The target is a bacterial YhcG N-terminal domain-containing protein, possibly shown here as a single domain. The site lies mostly on its helices, where nonpolar side chains sit alongside polar and charged ones.

Target sequence: MTELVPASLLTDIRRMIDSARARAAAAVNAELILLYWQVGRRIRDDVLGGQRVGYGQQILPALARQLRAEYGQGWSEQQLRHCIRAAEVFPDEHCSTGDAYGH

The starting design is a helical minibinder of 66 residues: MSKKRLILIFALFASIIKNGDVSDETFELLVEAAKKDSFDEFEKIVENKLSSKLKKIFKKYKKEFE

Co-folded model of the target and the binder:
């Protein structure tokens, strides 16, 4: 009974669903790229702004703990360290193009 | 470095940070390769050090940015 669905109808609806999912995923990924860069840059600026030796070792565990409490898992000390390193690679003019998918 | 390669590296770093499954040592290798503008070295690290999941994500981004 249900196997009589026209192939062209099913194909078109599959394409609509897949396209919508891809656009949603791309939008979320673009926002995460910008977010992680901004977080890394902000911490790096704080550390480079004349903070004492070992400042990053002292602040990151506490910052991660606070962020996890408010925003859940996915804000580990390691993730914050990676954010800082990523920000070192990407200068401001490059990161202003955070719409990596051709916006 | 070309804009396409920069976008690809950027997207991979975001995926790594989101997933949290890459050691500090391996991430530093990727960062240093990117800072040196050595895409060949960057790709070797991806192939040799990253999980199958992350390699698949990288390949997907390469296809999208060609």
């Amino acid at each position: 009974m249900t196997e009589l669905v026209p192939a062209s109808l099913l194909t078109d609806i599959r394409r609509m669903i897949d396209s919508a999912r891809a656009r949603a995923a791309a939008a979320v990924n673009a926002e995460l790229i910008l977010l992680y860069w901004q977080v890394g840059r902000r911490i790096r600026d704080d550390v480079l702004g004349g903070q004492r030796v070992g400042y990053g070792q002292q602040i990151l565990p506490a910052l991660a703990r606070q962020l996890r409490a408010e925003y859940g898992q996915g804000w580990s000390e390691q993730q914050l360290r990676h954010c800082i390193r990523a920000a070192e690679v990407f200068p401001d003019e490059h990161c202003s193009t955070g719409d990596a998918y051709g916006h | 470095m070309s804009k396409k390669r920069l976008i690809l590296i950027f997207a991979l770093f975001a995926s790594i940070i989101k997933n949290g499954d890459v050691s500090d040592e391996t991430f530093e290798l990727l960062v240093e390769a990117a800072k040196k503008d050595s895409f060949d070295e960057f790709e070797k690290i991806v192939e040799n050090k990253l999980s199958s999941k992350l390699k698949k994500i990288f390949k997907k981004y390469k296809k999208e940015f060609e």

All structures and binding effects described here are computed, and none has been measured. Every edit is made in the binder, and each mutant is built on and compared with the baseline, the best design up to that point.

What does A11F do in the binder's first helix?

Prediction: Predicted affinity is essentially unchanged. A11 only grazes target N29 and I33, whereas phenylalanine rests against I33. Meanwhile binder F13 loses its packing with target A86 and V89, which may offset the new contact. The edit is not kept.

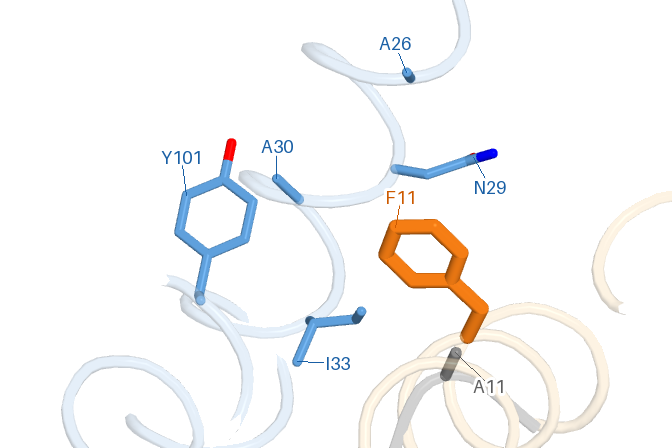
A11F near target N29 and I33, with the old side chain in gray, the new one in orange and target residues in blue. These views use one predicted model apiece and draw its polar contacts as dashes; some don't hold up in repeat predictions, and the text doesn't count them.

How does I7F, a turn earlier in that helix, compare?

Prediction: It makes no appreciable difference to predicted binding. Isoleucine lies against target A100, and phenylalanine reaches target I33 instead. One nonpolar contact appears simply to replace another, and I7 stays.

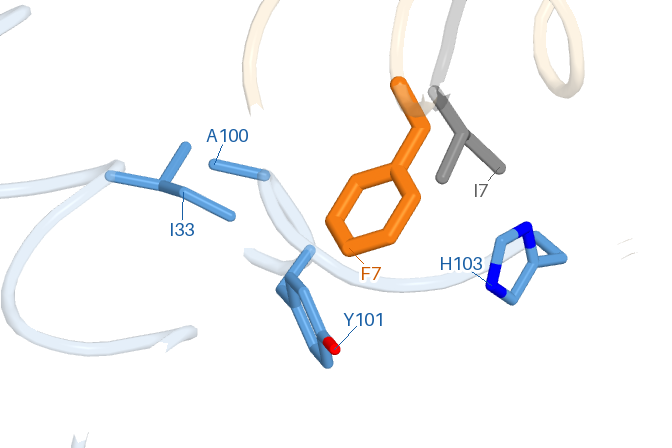
I7F with target I33, A100 and Y101.

What happens with A34V+Y61Q, in the second and fourth helices?

Prediction: Predicted affinity holds steady. Valine keeps alanine's contact with target V89 and adds F90. Glutamine merely brushes target N29, giving up the tyrosine's hydrogen bond to it and its packing with target Y101. A gain and a loss could be cancelling, but the pair cannot show that. Neither edit is carried forward.

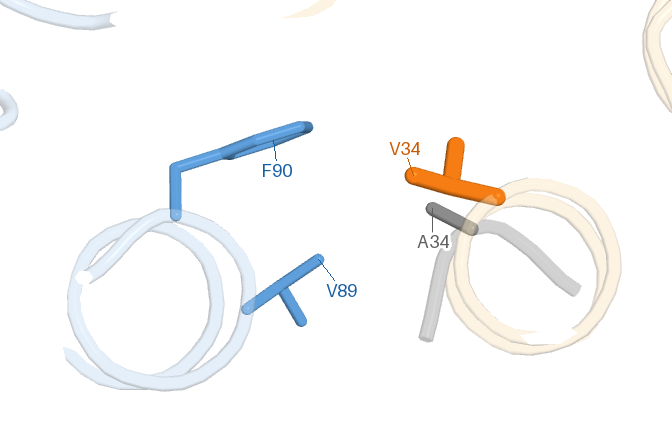
A34V beside target V89 and F90.

What is the effect of A11S?

Prediction: Predicted affinity increases. Where alanine makes only glancing contact, the serine hydroxyl can hydrogen-bond to target N29. Nearby contacts shift too, with binder F10 reaching target V89 and binder K18 leaving target L32. Since phenylalanine brought no benefit here, a small polar partner for the asparagine's amide seems more useful than bulk. A11S enters the baseline.

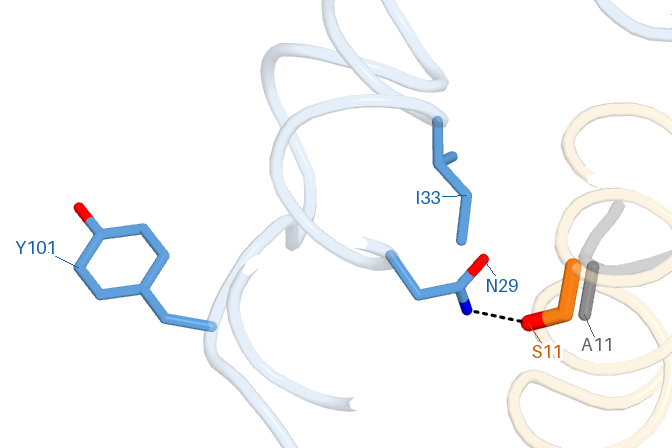
A11S with target N29, I33 and Y101.

How does the binder respond to I16M+D24Y?

Prediction: This mutant is a far poorer predicted binder, and its position on the target is uncertain. In the baseline, I16 hardly meets target H82, while D24 forms a salt bridge with target R81. Tyrosine cannot supply that negative charge, a plausible cause of the drop, although methionine may contribute. Both edits are discarded.

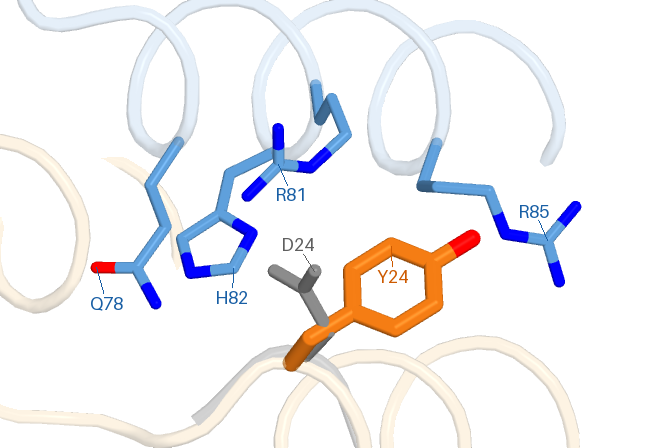
D24Y near target R81, H82 and R85, with the mutant laid onto the earlier design's pose.

What does A34Y do in the second helix?

Prediction: It is expected to help. Alanine touches target V89 alone, while tyrosine covers both V89 and F90. Binder F10 also picks up target H94, and binder F13 gains F90 as L6 loses it. Valine reached the same target pair with no net gain, though alongside another edit, so the broad ring may suit this hydrophobic patch particularly well. The baseline now carries A11S+A34Y.

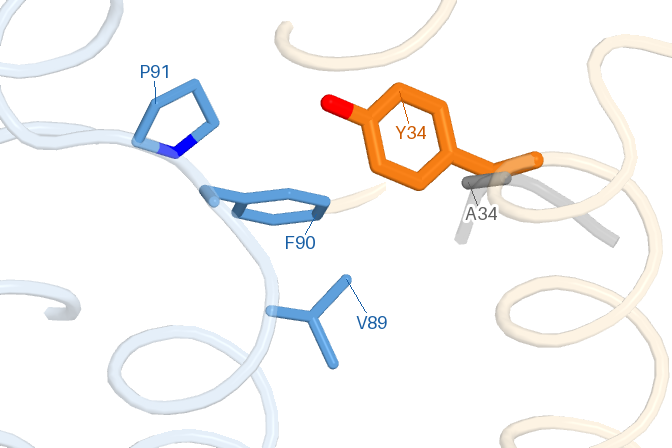
A34Y with target V89, F90 and P91.

Does S52E, in the fourth helix, change anything?

Prediction: Predicted affinity stays about level. Neither serine nor glutamate makes lasting contact with the target, so the added charge presumably has no partner there. S52 is retained.

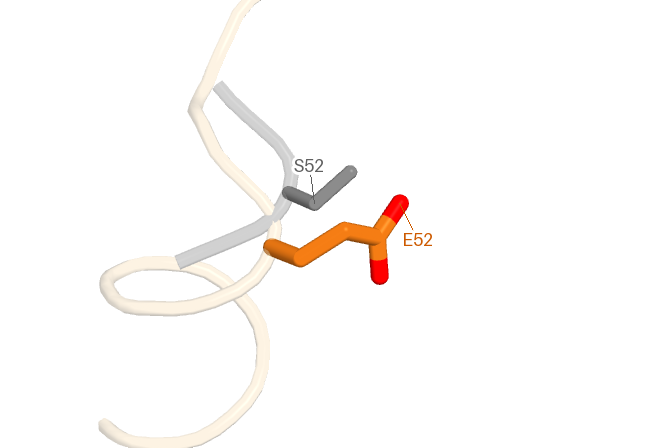
S52E, with no target residue near enough to be drawn.

What follows from S11A+K18V in the first helix?

Prediction: Predicted affinity decreases sharply. Returning to alanine removes the hydrogen bond to target N29. K18 lies along target Y36 and hydrogen-bonds to target Q79 through backbone, whereas the shorter valine has neither contact and meets target I33. The reversal undoes an earlier gain and probably explains part of the loss; valine's share is not isolated. The baseline stands.

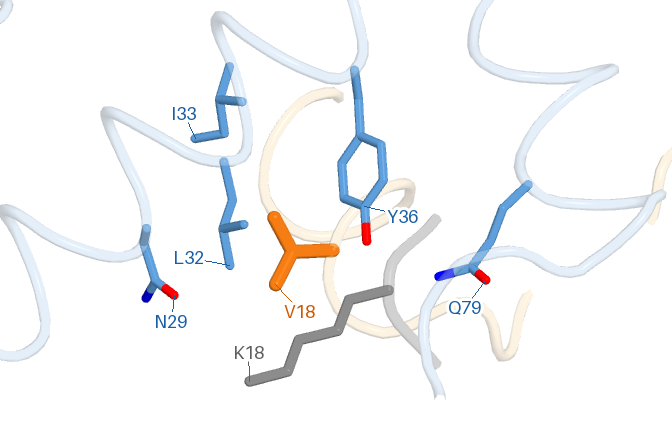
K18V among target I33, Y36 and Q79.

How does K18L+K35F fare?

Prediction: Predicted affinity is much lower, and the mutant cannot be placed reliably on the target. In the baseline, K18 engages target Y36 and Q79, and K35 leans on target V89 despite lying near the like charge of target R85. Any relief of that repulsion is evidently not enough. Both mutants that replace K18 do badly, which suggests the lysine matters, but each has a second edit. The lysines stay.

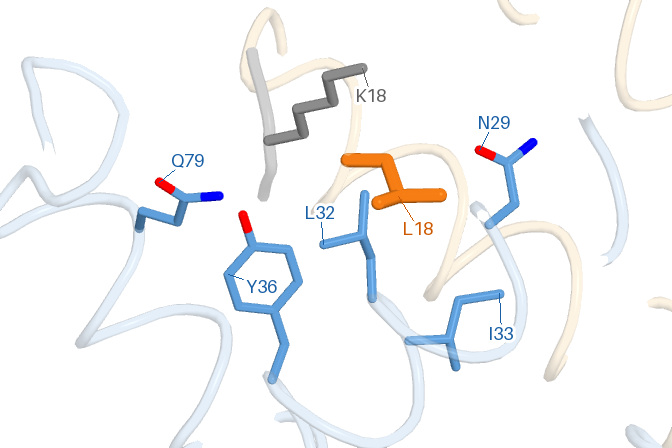
K18L near target L32, Y36 and Q79.

What about L6M+V31I, in the first and second helices?

Prediction: The mutant is neither a better nor a poorer predicted binder. Methionine, like leucine, only skims target H94. Isoleucine lies against target R85 and V89 just as valine does, so its extra carbon seems to find nothing new. Neither edit is adopted.

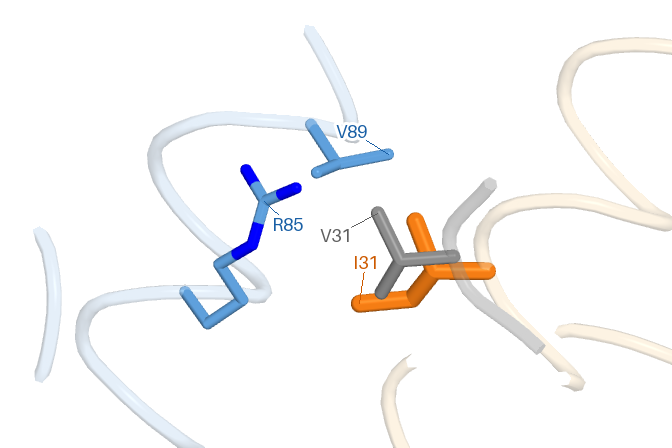
V31I against target R85 and V89.

What does I7V do to the first helix's contacts and to binding?

Prediction: Predicted affinity barely moves. In this baseline I7 has no persistent target contact, while valine settles against target A100 and Y101. The added packing brings no evident benefit, perhaps because it is at the edge of the site. I7 remains.

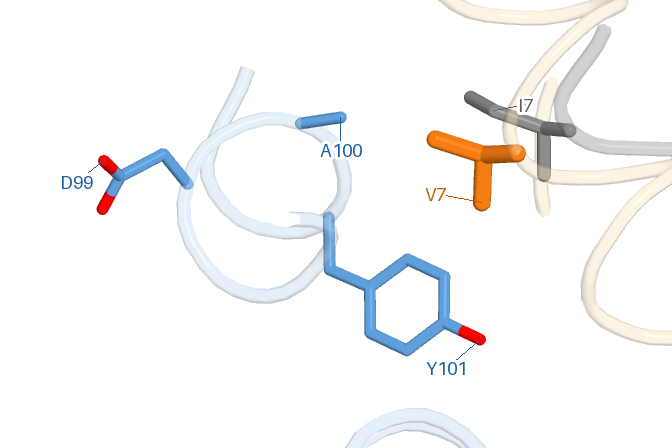
I7V beside target D99, A100 and Y101.

What is the result of L6M+Y34E?

Prediction: The pair is expected to hurt. Methionine now packs with target F90 and H94, but glutamate keeps only target V89 and loses the tyrosine's contact with F90. As L6M was tolerated alongside V31I, the likelier culprit is Y34E, which puts a charge against a hydrophobic patch. The mutant is set aside.

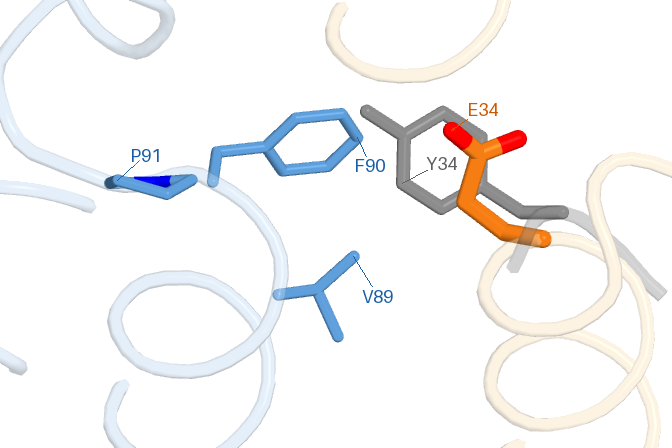
Y34E with target V89, F90 and P91.

What happens with G20R, in the loop after the first helix?

Prediction: Predicted affinity decreases. Glycine sits lightly by target Q78 and Q79, and arginine makes fuller contact with target S76 and Q79, so the contacts alone do not explain the decline. The loop may need glycine's backbone freedom, or a positive charge may be unwelcome near the target's arginines. G20 is kept.

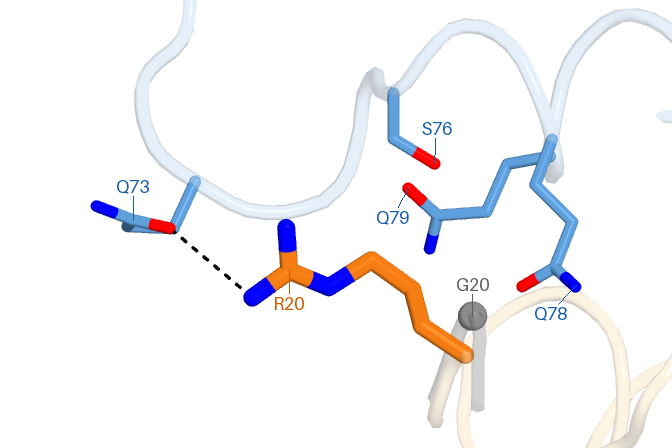
G20R near target S76, Q78 and Q79.

How does V22Q+Y34L, in that loop and the second helix, compare?

Prediction: It is a much poorer predicted binder. Glutamine preserves valine's backbone hydrogen bond to target Q78. Leucine holds target F90 but loses V89, and binder K35 also comes away from V89. Reduced coverage of this patch is a reasonable explanation, though glutamine could disturb the loop in ways the contacts do not reveal. Neither edit is retained.

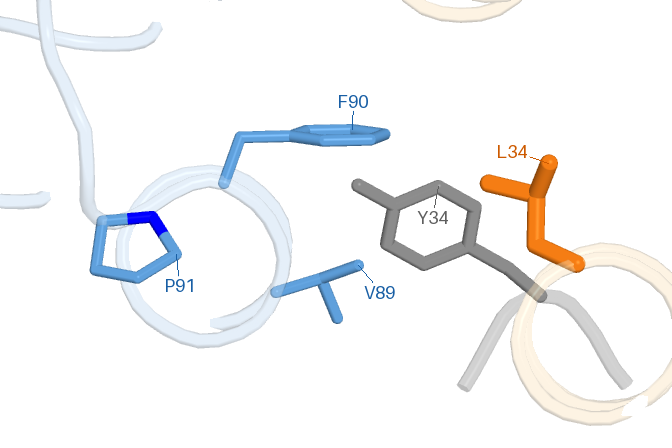
Y34L next to target V89, F90 and P91.

What comes of L8V+Y61F, in the first and fourth helices?

Prediction: Predicted affinity is higher. Position 8 has no stable target contact with either side chain. Lacking the hydroxyl, F61 gives up the hydrogen bond to target N29 and lies over target A25 and A26, whose methyl groups suit a nonpolar ring. Binder E64 gains a hydrogen bond to target S19, and binder S11 gains a backbone one to N29. The contacts point to Y61F, but L8V could act indirectly. Both edits join the baseline.

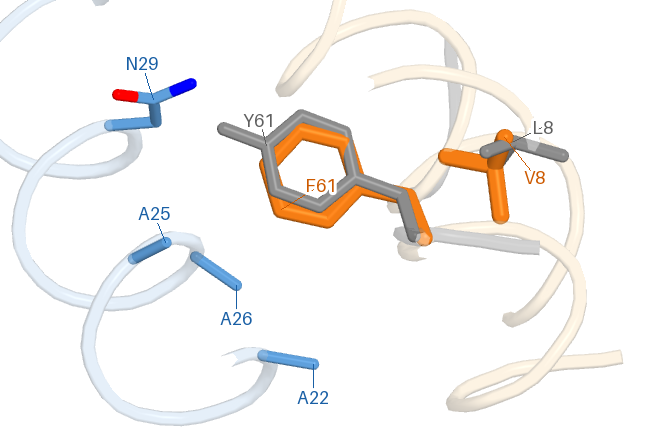
Y61F and L8V, with target A22, A25, A26 and N29 drawn and the old binder laid onto the new pose.

How does I7M affect this baseline?

Prediction: Predicted affinity is lower. I7 now rests on target Y101, whereas methionine leaves it and scarcely reaches target I33. The backbone hydrogen bond between binder S11 and target N29 disappears, as do binder S15's hydrogen bond and binder A14's packing with that asparagine. The helix seems to shift. Phenylalanine and valine were neutral here on earlier baselines, so the cost may be specific to methionine or to this pose. I7 stays.

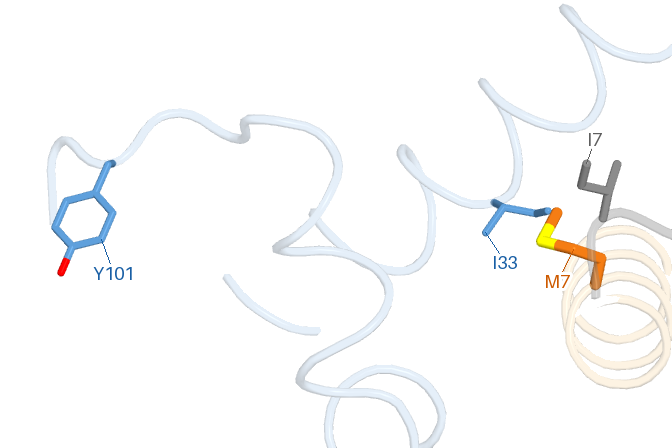
I7M with target I33 and Y101.

What does adding a hydroxyl through F10Y do?

Prediction: This edit is expected to hurt. Phenylalanine nestles against target F90 and H94; tyrosine keeps F90 but trades H94 for target I33. Binder S11, A14 and S15 lose the same links to target N29 as with I7M. The hydroxyl may fit poorly in these largely nonpolar surroundings and nudge the helix away. F10 is retained.

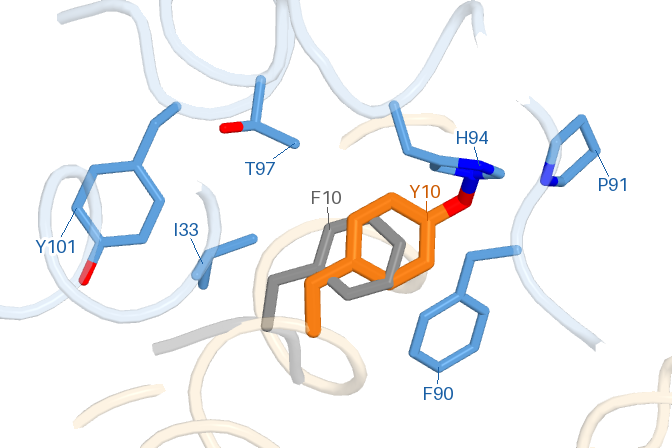
F10Y among target I33, F90 and H94.

What is the effect of V22A in the loop?

Prediction: Predicted affinity is about the same. Valine's backbone hydrogen bond to target Q78 gives way to faint contact with target Q78 and H82. That bond therefore seems dispensable, at least with alanine here. The baseline is unchanged.

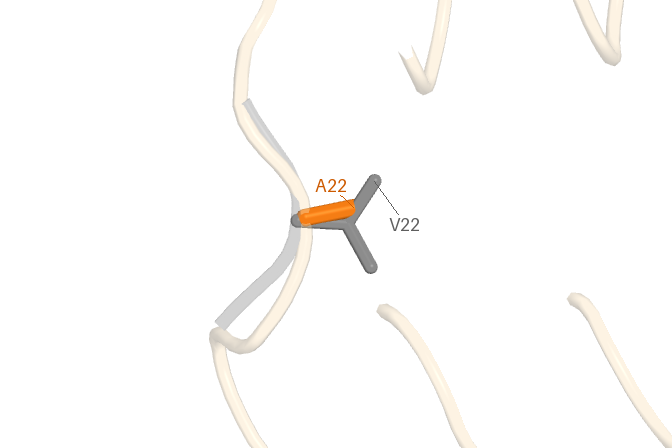
V22A in the binder, with no target residue close enough to appear.

The best design overall carries L8V+A11S+A34Y+Y61F. It is a far better predicted binder than the starting design, and its interface is modelled with confidence.

Final sequence: MSKKRLIVIFSLFASIIKNGDVSDETFELLVEAYKKDSFDEFEKIVENKLSSKLKKIFKKFKKEFE

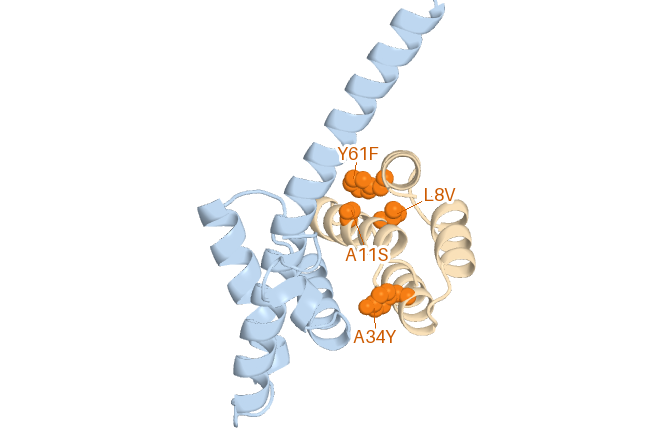
The final complex, with the target in pale blue, the binder in pale orange and side chains that differ from the start as orange spheres.

What does this target want from a binder?

The predictions favor aromatic rings on the target's V89 and F90 patch, supplied by binder F10, F13 and Y34, with V31 alongside. Near target N29 they favor small polar side chains, as at binder S11 and S15. A nonpolar ring at position 61 appears to suit target A25 and A26, although Y61F is only seen together with L8V. Binder I17 and K18 hold target Y36 and Q79, and binder F27 lies against target H82 and R85.

Acidic side chains meet the target's arginines in the final model: binder D24 pairs with R81, E28 and E32 with R85, and E64 with R23. Of these, only D24 is edited, and not alone, so their value is inferred mainly from the structure.

The predictions argue against methionine at binder position 7, tyrosine at 10 and arginine at 20. On the less certain evidence of paired edits, they also discourage replacing K18, D24 or Y34. Extra contact is not enough by itself, since the favored designs match each side chain to its patch while keeping the first helix engaged with target N29.